Minibinder mutations against a Bacillota nucleotidyltransferase domain

The target is a polymerase beta nucleotidyltransferase domain-containing protein from Bacillota, possibly just one domain of it. The site is a mostly helical surface that mixes aromatic, aliphatic and charged side chains.

Target sequence: MKRYRVTQEEYDGIIRRLAEVLAQDSNVIFGYLHGSFNEKDNFGDIDIAIFLKVGSEVNFLRYEVRLEESLRKLFPFPVDVRVLNRAPVSFRYSVLKNGRKLVDKDEGLRVEFEASTLSQYFDFYPFRRLYLKEVLDLEI

Starting binder, 71 residues: NEFEEALKEVIELFEKLREKIKKEIKEGKADPKVVEIFYLIANILKSIIKGPGKTIKALKILRRIIKKMLQ

Folding the sequences together gives this model.
């Protein structure tokens, strides 16, 4: 497994360029950087989570692949793209917890998405924690 | 108006939750996951207060969560 490091200046430049690409994409309403790239001295890839325009009839998997391919041409690192619109609640929550905003074209829609994610996550919290502790003998 | 009334209600509930969580932290009873969610709620509320989008839907969702956390 290959790990990378960048200077602070390179990191800031990558962030700016990622934000520019996403800003110009008419289907992207808001998006986050998440995952290990937030640790510029020890990351495996650039992880991006995006929320797409509702009602666009875009195939999410095909969109992820095309955007990944486009972004991989701009950087010497692996790039993973994931669409948030129908992602599992646990993934959406992790992006809110650990992620960094890259672009926000509709603040109202973004805050509704974030509030909804917290609501769904909280509704499952006691049940999920109990299940993991009792069935898997894990601490959460 | 409806947005302002909803915002006032949510802010009042949020302050009650803040005091409850503050007490739980002081007493060593606080669930770390609940504290984490509380701070994420705070960030969303700041965005609603400071932002141009006046979303009653987000406020209703926050009201529901905060009421549950106060139980």

The binder meets the site with its second and third helices and nearby loops. Below, residues numbered 93 and up are the target's, and all others are the binder's. Each variant is compared with the parent, meaning the best design so far. All structures and outcomes are computed from predicted interfaces, and none is measured.

1. p.Met69Ile in the binder is predicted to weaken binding to the target. Both side chains sit in helix 3 against target Phe122, but elsewhere Asp31 loses its salt bridge to Arg129, and Ile44 and Leu62 lose touch with Ala115. The stiffer, beta-branched isoleucine may shift how the binder seats. The starting design remains the parent.

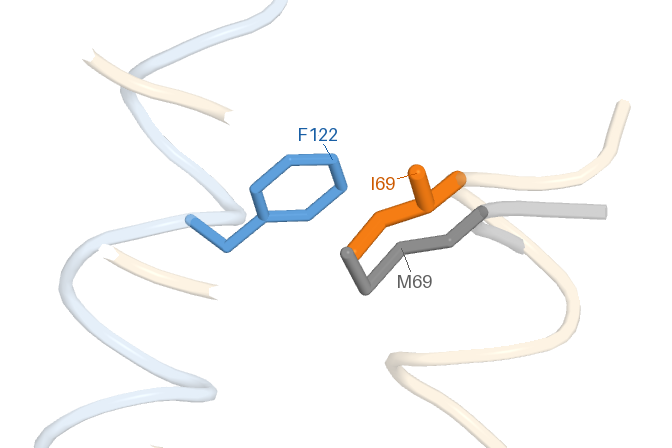
p.Met69Ile beside target Phe122, with the old side chain gray, the new one orange and target residues blue. Each close-up shows one of several predicted models, with close polar atoms joined by dashes; the discussion ignores those that don't recur across predictions.

2. For p.Leu40His + p.Gly51Gln + p.Ile65Val, the computed verdict is strongly detrimental. The variant has no reliable docked arrangement. In the parent, Leu40 lies against target Tyr93 and Leu118, Ile65 against Leu118 and Ser119, and loop residue Gly51 just grazes Glu107. Making one hydrophobic contact polar while shortening another could undermine the patch around Leu118, but the three effects cannot be separated. None is kept.

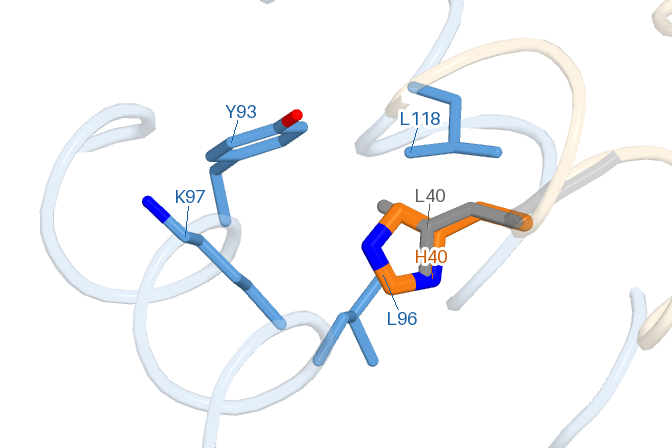
p.Leu40His, with the variant laid onto the earlier design's pose, near target Tyr93, Leu96, Lys97 and Leu118.

3. What p.Asp31Tyr + p.Lys33Arg + p.Glu36Trp does, basically, is sharply reduce predicted binding. The model cannot place this binder with confidence. In the parent, Asp31 pairs with target Arg129 and hydrogen-bonds to Tyr125, and Glu36 does likewise with Lys97 and Tyr93. Aromatics cannot replace those salt bridges, and arginine keeps Lys33's positive charge near Lys97. Any of these may contribute, and the parent stands.

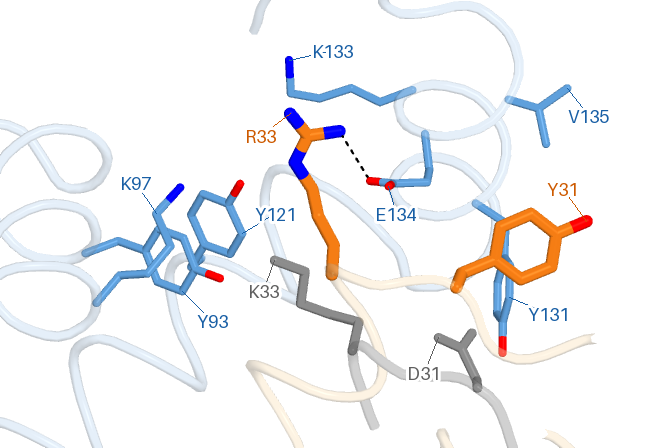
p.Lys33Arg and p.Asp31Tyr, shown with target residues including Tyr93, Lys97 and Tyr121.

4. p.Thr55Phe in the binder lowers the expected affinity. The loop threonine hydrogen-bonds to target Glu112, whereas phenylalanine rests against Glu107, Gly108 and Val111. Ile48 also loses its contact with Val111, so the ring seems to displace an existing contact while giving up a polar one. Thr55 stays.

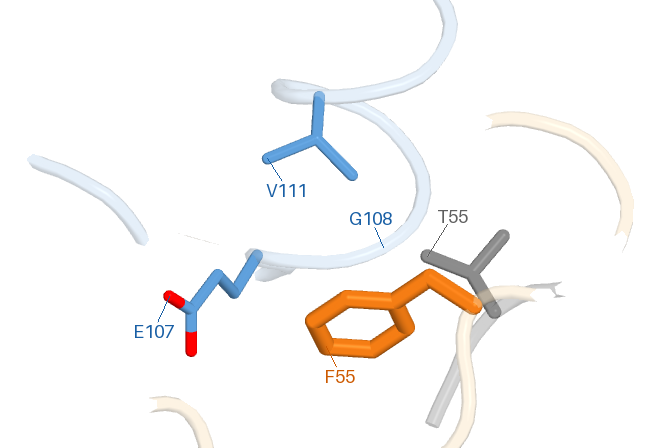
p.Thr55Phe, with the old binder laid onto the new pose, near target Glu107, Gly108 and Val111.

5. On p.Lys68Arg, the predicted verdict is inconsequential. Either residue reaches from helix 3 to lie against target Phe122 and form a salt bridge with Asp123. Arginine adds some contact with Asp123, but a long, positive side chain appears to do the job either way. The parent keeps lysine.

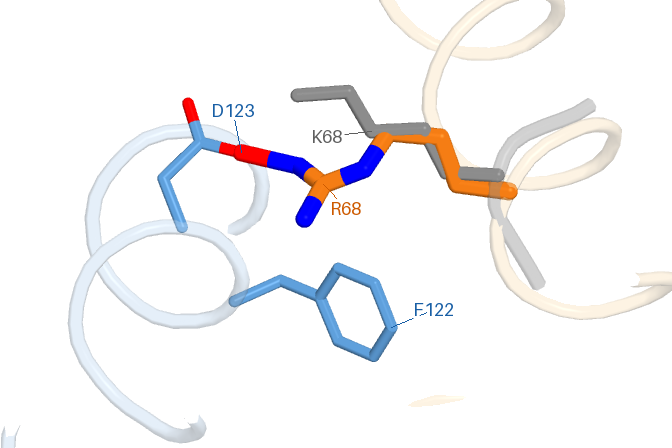
p.Lys68Arg next to target Phe122 and Asp123.

6. What p.Ile48Thr + p.Lys57Tyr + p.Leu62Phe does is reduce modelled binding. Thr48 only skims target Val111, which isoleucine covers, while the new aromatics keep the old partners, Glu112 and Ala115. Lys33 gains a hydrogen bond to Tyr121, but Ile37 slips off Tyr93, Ile44 off Ala115 and Ala58 off Val111. That suggests a looser fit overall, with no single mutation to blame. The variant is dropped.

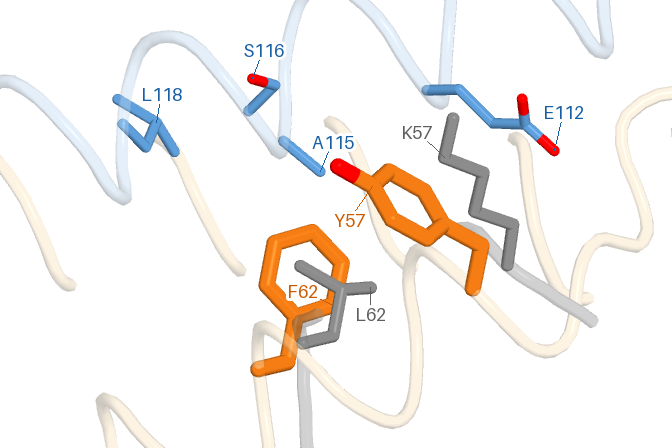
p.Lys57Tyr and p.Leu62Phe with target Glu112, Ala115, Ser116 and Leu118.

7. p.Leu40Met in the binder is predicted to strengthen binding to the target. From helix 2, leucine contacts target Tyr93 and Leu118. Methionine keeps both and also reaches Leu96 and Lys97, so its longer, flexible chain plausibly fills this spot better in the current design. This variant becomes the parent.

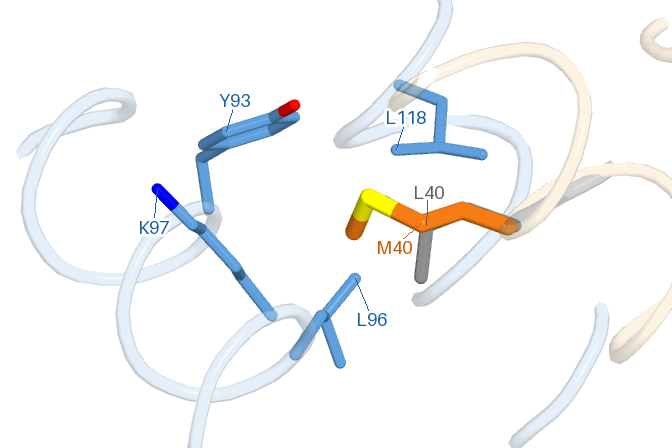
p.Leu40Met among target Tyr93, Leu96, Lys97 and Leu118.

8. For p.Glu36Arg + p.Ile61Asp + p.Lys68His, the verdict is a large predicted loss. No dependable complex emerges, so the explanation rests on the parent's contacts. Arg36 would put a positive charge by target Lys97, Asp61 would bring a carboxylate to the snug contact with Ala115 and Ser116, and His68 would probably give up the Asp123 salt bridge. Their shares are unknown, and none goes forward.

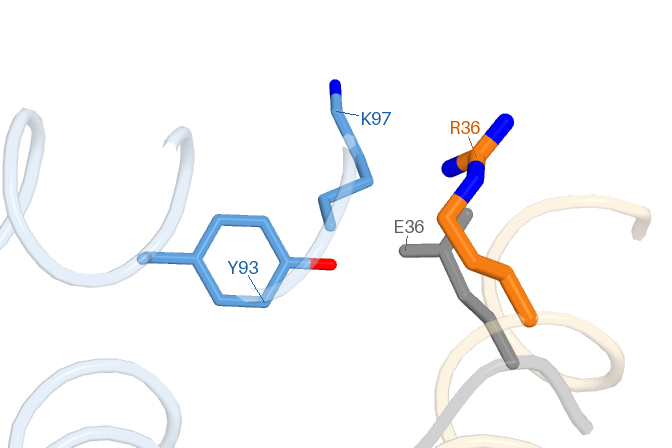
p.Glu36Arg near target Tyr93 and Lys97.

9. What p.Gly53Ser does, basically, is boost predicted binding. The loop glycine hardly reaches target Glu107 and Gly108, whereas serine hydrogen-bonds to Glu107 through both backbone and side chain. Neighboring Pro52 also settles against Glu107, although Thr55 loses some contact with Glu112. A better anchored loop is the likely reason, and this is the new parent.

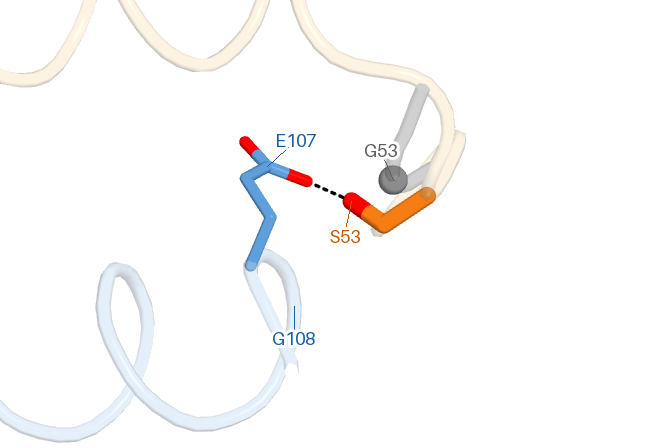
p.Gly53Ser beside target Glu107 and Gly108.

10. p.Lys33Val + p.Ser47Asp + p.Ile65Leu in the binder raises the expected affinity. Val33 keeps the contacts with target Tyr121 and Tyr125 without placing a positive charge near Lys97. Where Ser47 has only glancing contacts, Asp47 forms salt bridges with Lys101 and Arg110, despite sitting near Glu114. Leu65 retains Leu118 and Ser119 and adds Phe122. Arg64 loses its bonds to Ser119 and Asp123, a cost the set apparently outweighs. Credit cannot be divided, and all three enter the parent.

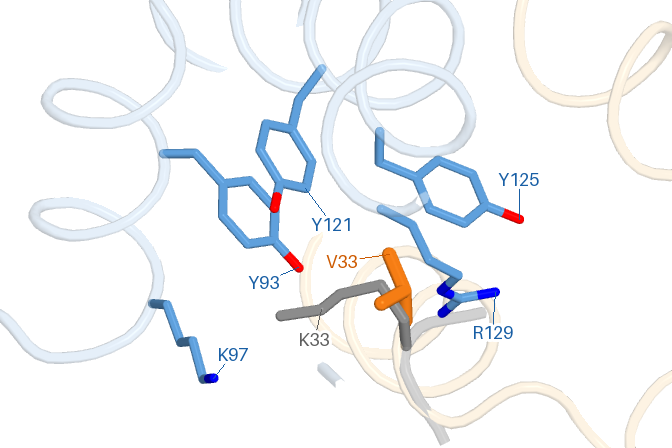
p.Lys33Val with target Tyr93, Lys97, Tyr121, Tyr125 and Arg129.

11. On p.Asp31Phe + p.Glu36Phe + p.Ile37Leu, the computed verdict is heavily detrimental. The binder's position becomes too uncertain to read contacts. The phenylalanines remove the acids that pair with target Arg129 and Lys97, and leucine reshapes a side chain nestled among Tyr93, Leu118 and Phe122. The resemblance to variant 3 points toward the acids, though neither is tested alone. The parent is unchanged.

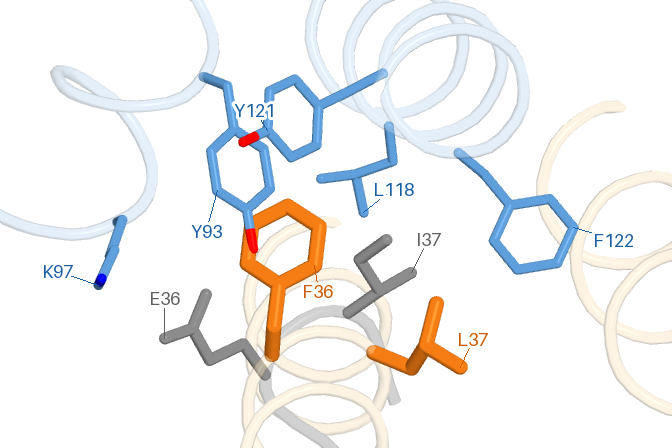
p.Glu36Phe and p.Ile37Leu, with the variant laid onto the earlier design's pose, near target Tyr93, Lys97, Leu118, Tyr121 and Phe122.

12. What p.Ala58Phe does is cut modelled binding drastically. The ring touches the same target residues as alanine, Val111 and Glu112. Lys57 gains a salt bridge to Glu112, but Ile44 leaves Leu118, Pro52 leaves Glu107, and Ser53 loses a hydrogen bond to Glu107. Helix 3 probably sits too close to the target here to take a ring without shifting its neighbors. Ala58 stays.

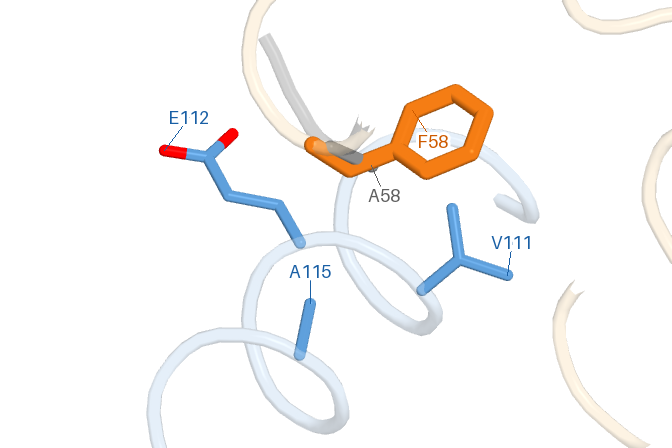
p.Ala58Phe against target Val111, Glu112 and Ala115.

13. p.Ile44Val in the binder leaves predicted binding about as it is. Isoleucine in helix 2 contacts target Val111, Glu114 and Leu118, and the shorter valine only brushes them. The contacts do not explain why this costs so little. The parent keeps isoleucine.

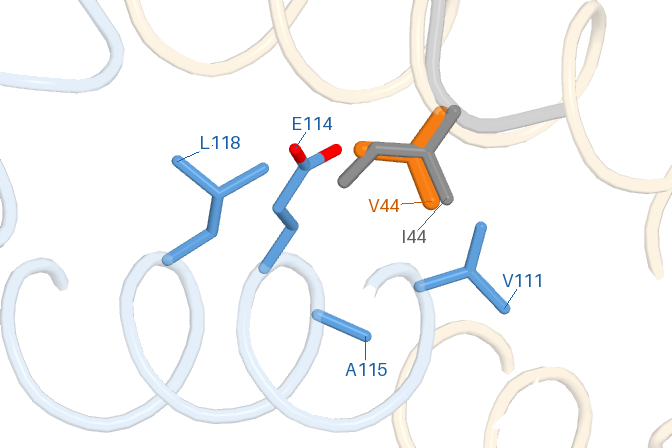
p.Ile44Val facing target Val111, Glu114, Ala115 and Leu118.

14. For p.Asp47Tyr + p.Ala58Ser + p.Met69Ser, the predicted verdict is severely detrimental. No trustworthy binding mode is found. Tyrosine cannot keep Asp47's salt bridges to target Lys101 and Arg110, Ser58 brings a hydroxyl to the close contact with Val111, and Ser69 is probably too short to cover Phe122. Any or all could matter, and the set is discarded.

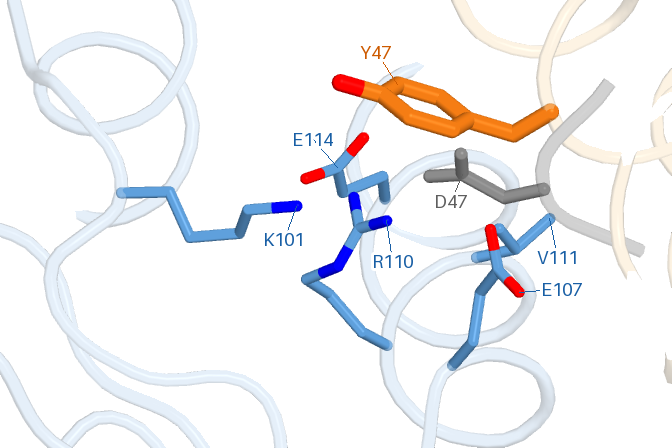
p.Asp47Tyr near target Lys101, Glu107, Arg110, Val111 and Glu114.

15. What p.Ile48Leu does, basically, is leave expected binding about where it was. Both isomers rest against target Val111. Ile44 trades Val111 for Ala115, Thr55 regains contact with Glu112, and Ser53 loses one hydrogen bond to Glu107. These small shifts seem to cancel, and the parent stands.

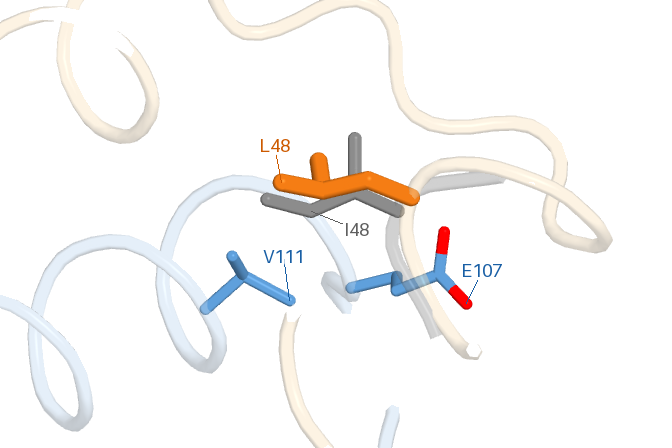
p.Ile48Leu beside target Glu107 and Val111.

16. p.Ile61Gly in the binder is predicted to weaken binding. Isoleucine covers target Ala115 and Ser116, while glycine makes no consistent contact. Lys68 picks up a hydrogen bond to Ser119, but Pro52 loses Glu107. The likely cost is an empty space over these small target residues, perhaps along with a floppier helix 3. Ile61 stays.

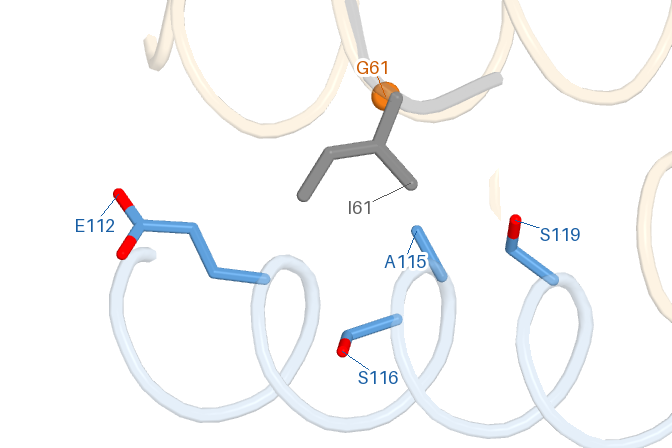
p.Ile61Gly opposite target Glu112, Ala115, Ser116 and Ser119.

17. On p.Val34Trp, the computed verdict is neutral. Valine in helix 2 is only marginally in reach of target Phe122 and Tyr125, while tryptophan makes proper contact with Phe122. It may add little because binder Ile37, Leu65, Lys68 and Met69 already surround that ring. The mutation is not kept.

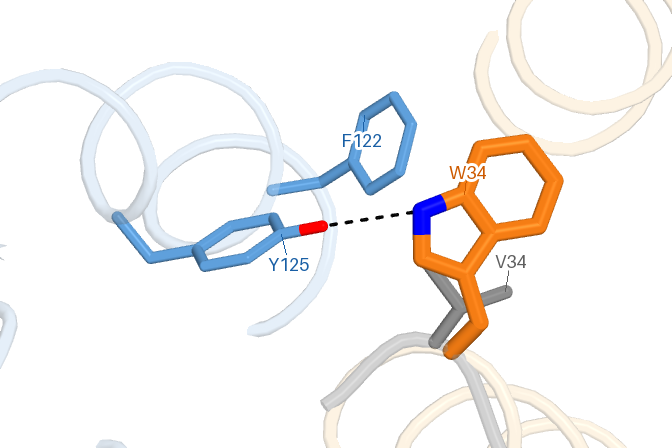
p.Val34Trp near target Phe122 and Tyr125.

18. What p.Met40Leu does is leave modelled binding essentially unchanged. The restored leucine gives up target Leu96 but holds Tyr93, Lys97 and Leu118, and Ile44 gains Ala115. Methionine's advantage in variant 7 therefore seems to depend on the rest of the binder, perhaps because leucine now reaches Lys97 too. The parent keeps Met40.

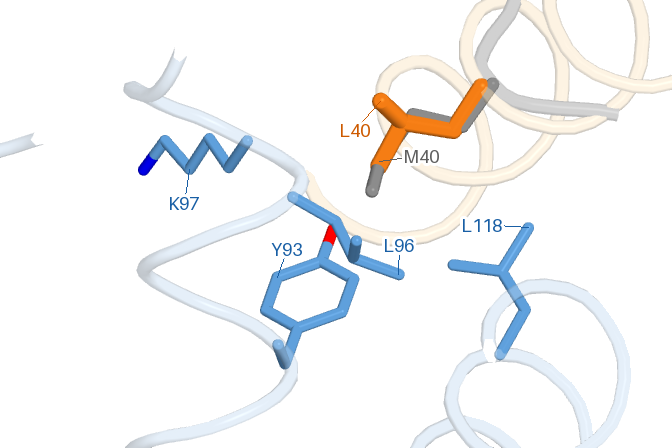
p.Met40Leu among target Tyr93, Leu96, Lys97 and Leu118.

19. p.Ile41Leu + p.Ile48Val + p.Ser53Arg in the binder lowers predicted affinity. Position 41 stays at the fringe of target Leu118, and Val48 still meets Val111. Arg53 loses serine's hydrogen bonds to Glu107 and only grazes Asp106 and Gly108. Pro52 and Ile44 also lose contacts, and Asp47 ends up near the like-charged Glu107. New contacts from Glu36 to Tyr93 and Lys68 to Ser119 do not make up for it. The loosened loop is a plausible cause, though not isolated, and the parent stands.

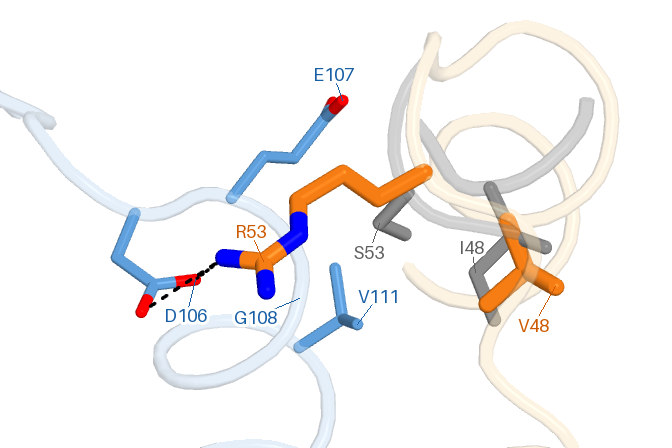
p.Ser53Arg and p.Ile48Val with target Asp106, Glu107, Gly108 and Val111.

The best design overall is variant 10, which carries p.Lys33Val + p.Leu40Met + p.Ser47Asp + p.Gly53Ser + p.Ile65Leu. It is predicted to bind far better than the starting design, and its interface is modelled with confidence.

Final binder: NEFEEALKEVIELFEKLREKIKKEIKEGKADPVVVEIFYMIANILKDIIKGPSKTIKALKILRRLIKKMLQ

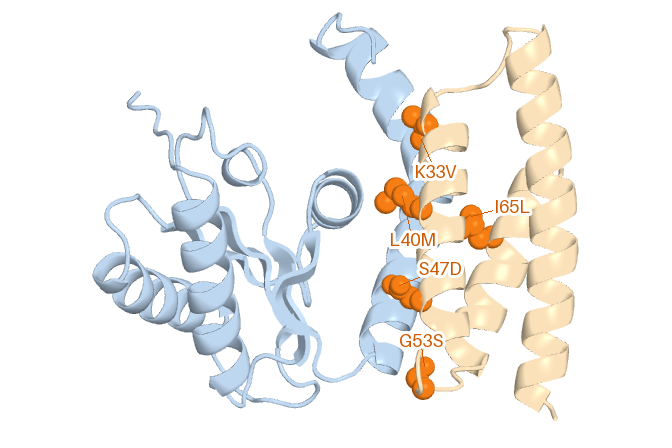
The whole final complex, with the target pale blue, the binder pale orange and side chains that differ from the start as orange spheres.

For this target, the predictions favor an aliphatic center on the binder: Ile37, methionine or leucine at 40, Leu65 and Met69 around target Tyr93, Leu118 and Phe122, with Ile61 covering Ala115 and Ser116. Position 58, facing Val111 and Glu112, does best as a small alanine. There is some freedom nearby, with isoleucine or valine at 44 and isoleucine or leucine at 48.

Around that center, they favor matched charges: binder Asp31 for target Arg129, Glu36 for Lys97, Asp47 for Lys101 and Arg110, and lysine or arginine at 68 for Asp123, plus an uncharged Val33 against Tyr121 and Tyr125. Support for positions 31, 33, 36, 37, 47 and 65 comes only from contacts and combined mutations. In the loop, small hydroxyl side chains suit the target's acids, with Ser53 at Glu107 and Thr55 at Glu112.

The predictions argue against phenylalanine at 58 or 55, glycine at 61, isoleucine at 69, and combinations that replace the paired acids or put polar groups into the hydrophobic center. Extra bulk at the edge, as at position 34, brings no clear predicted gain.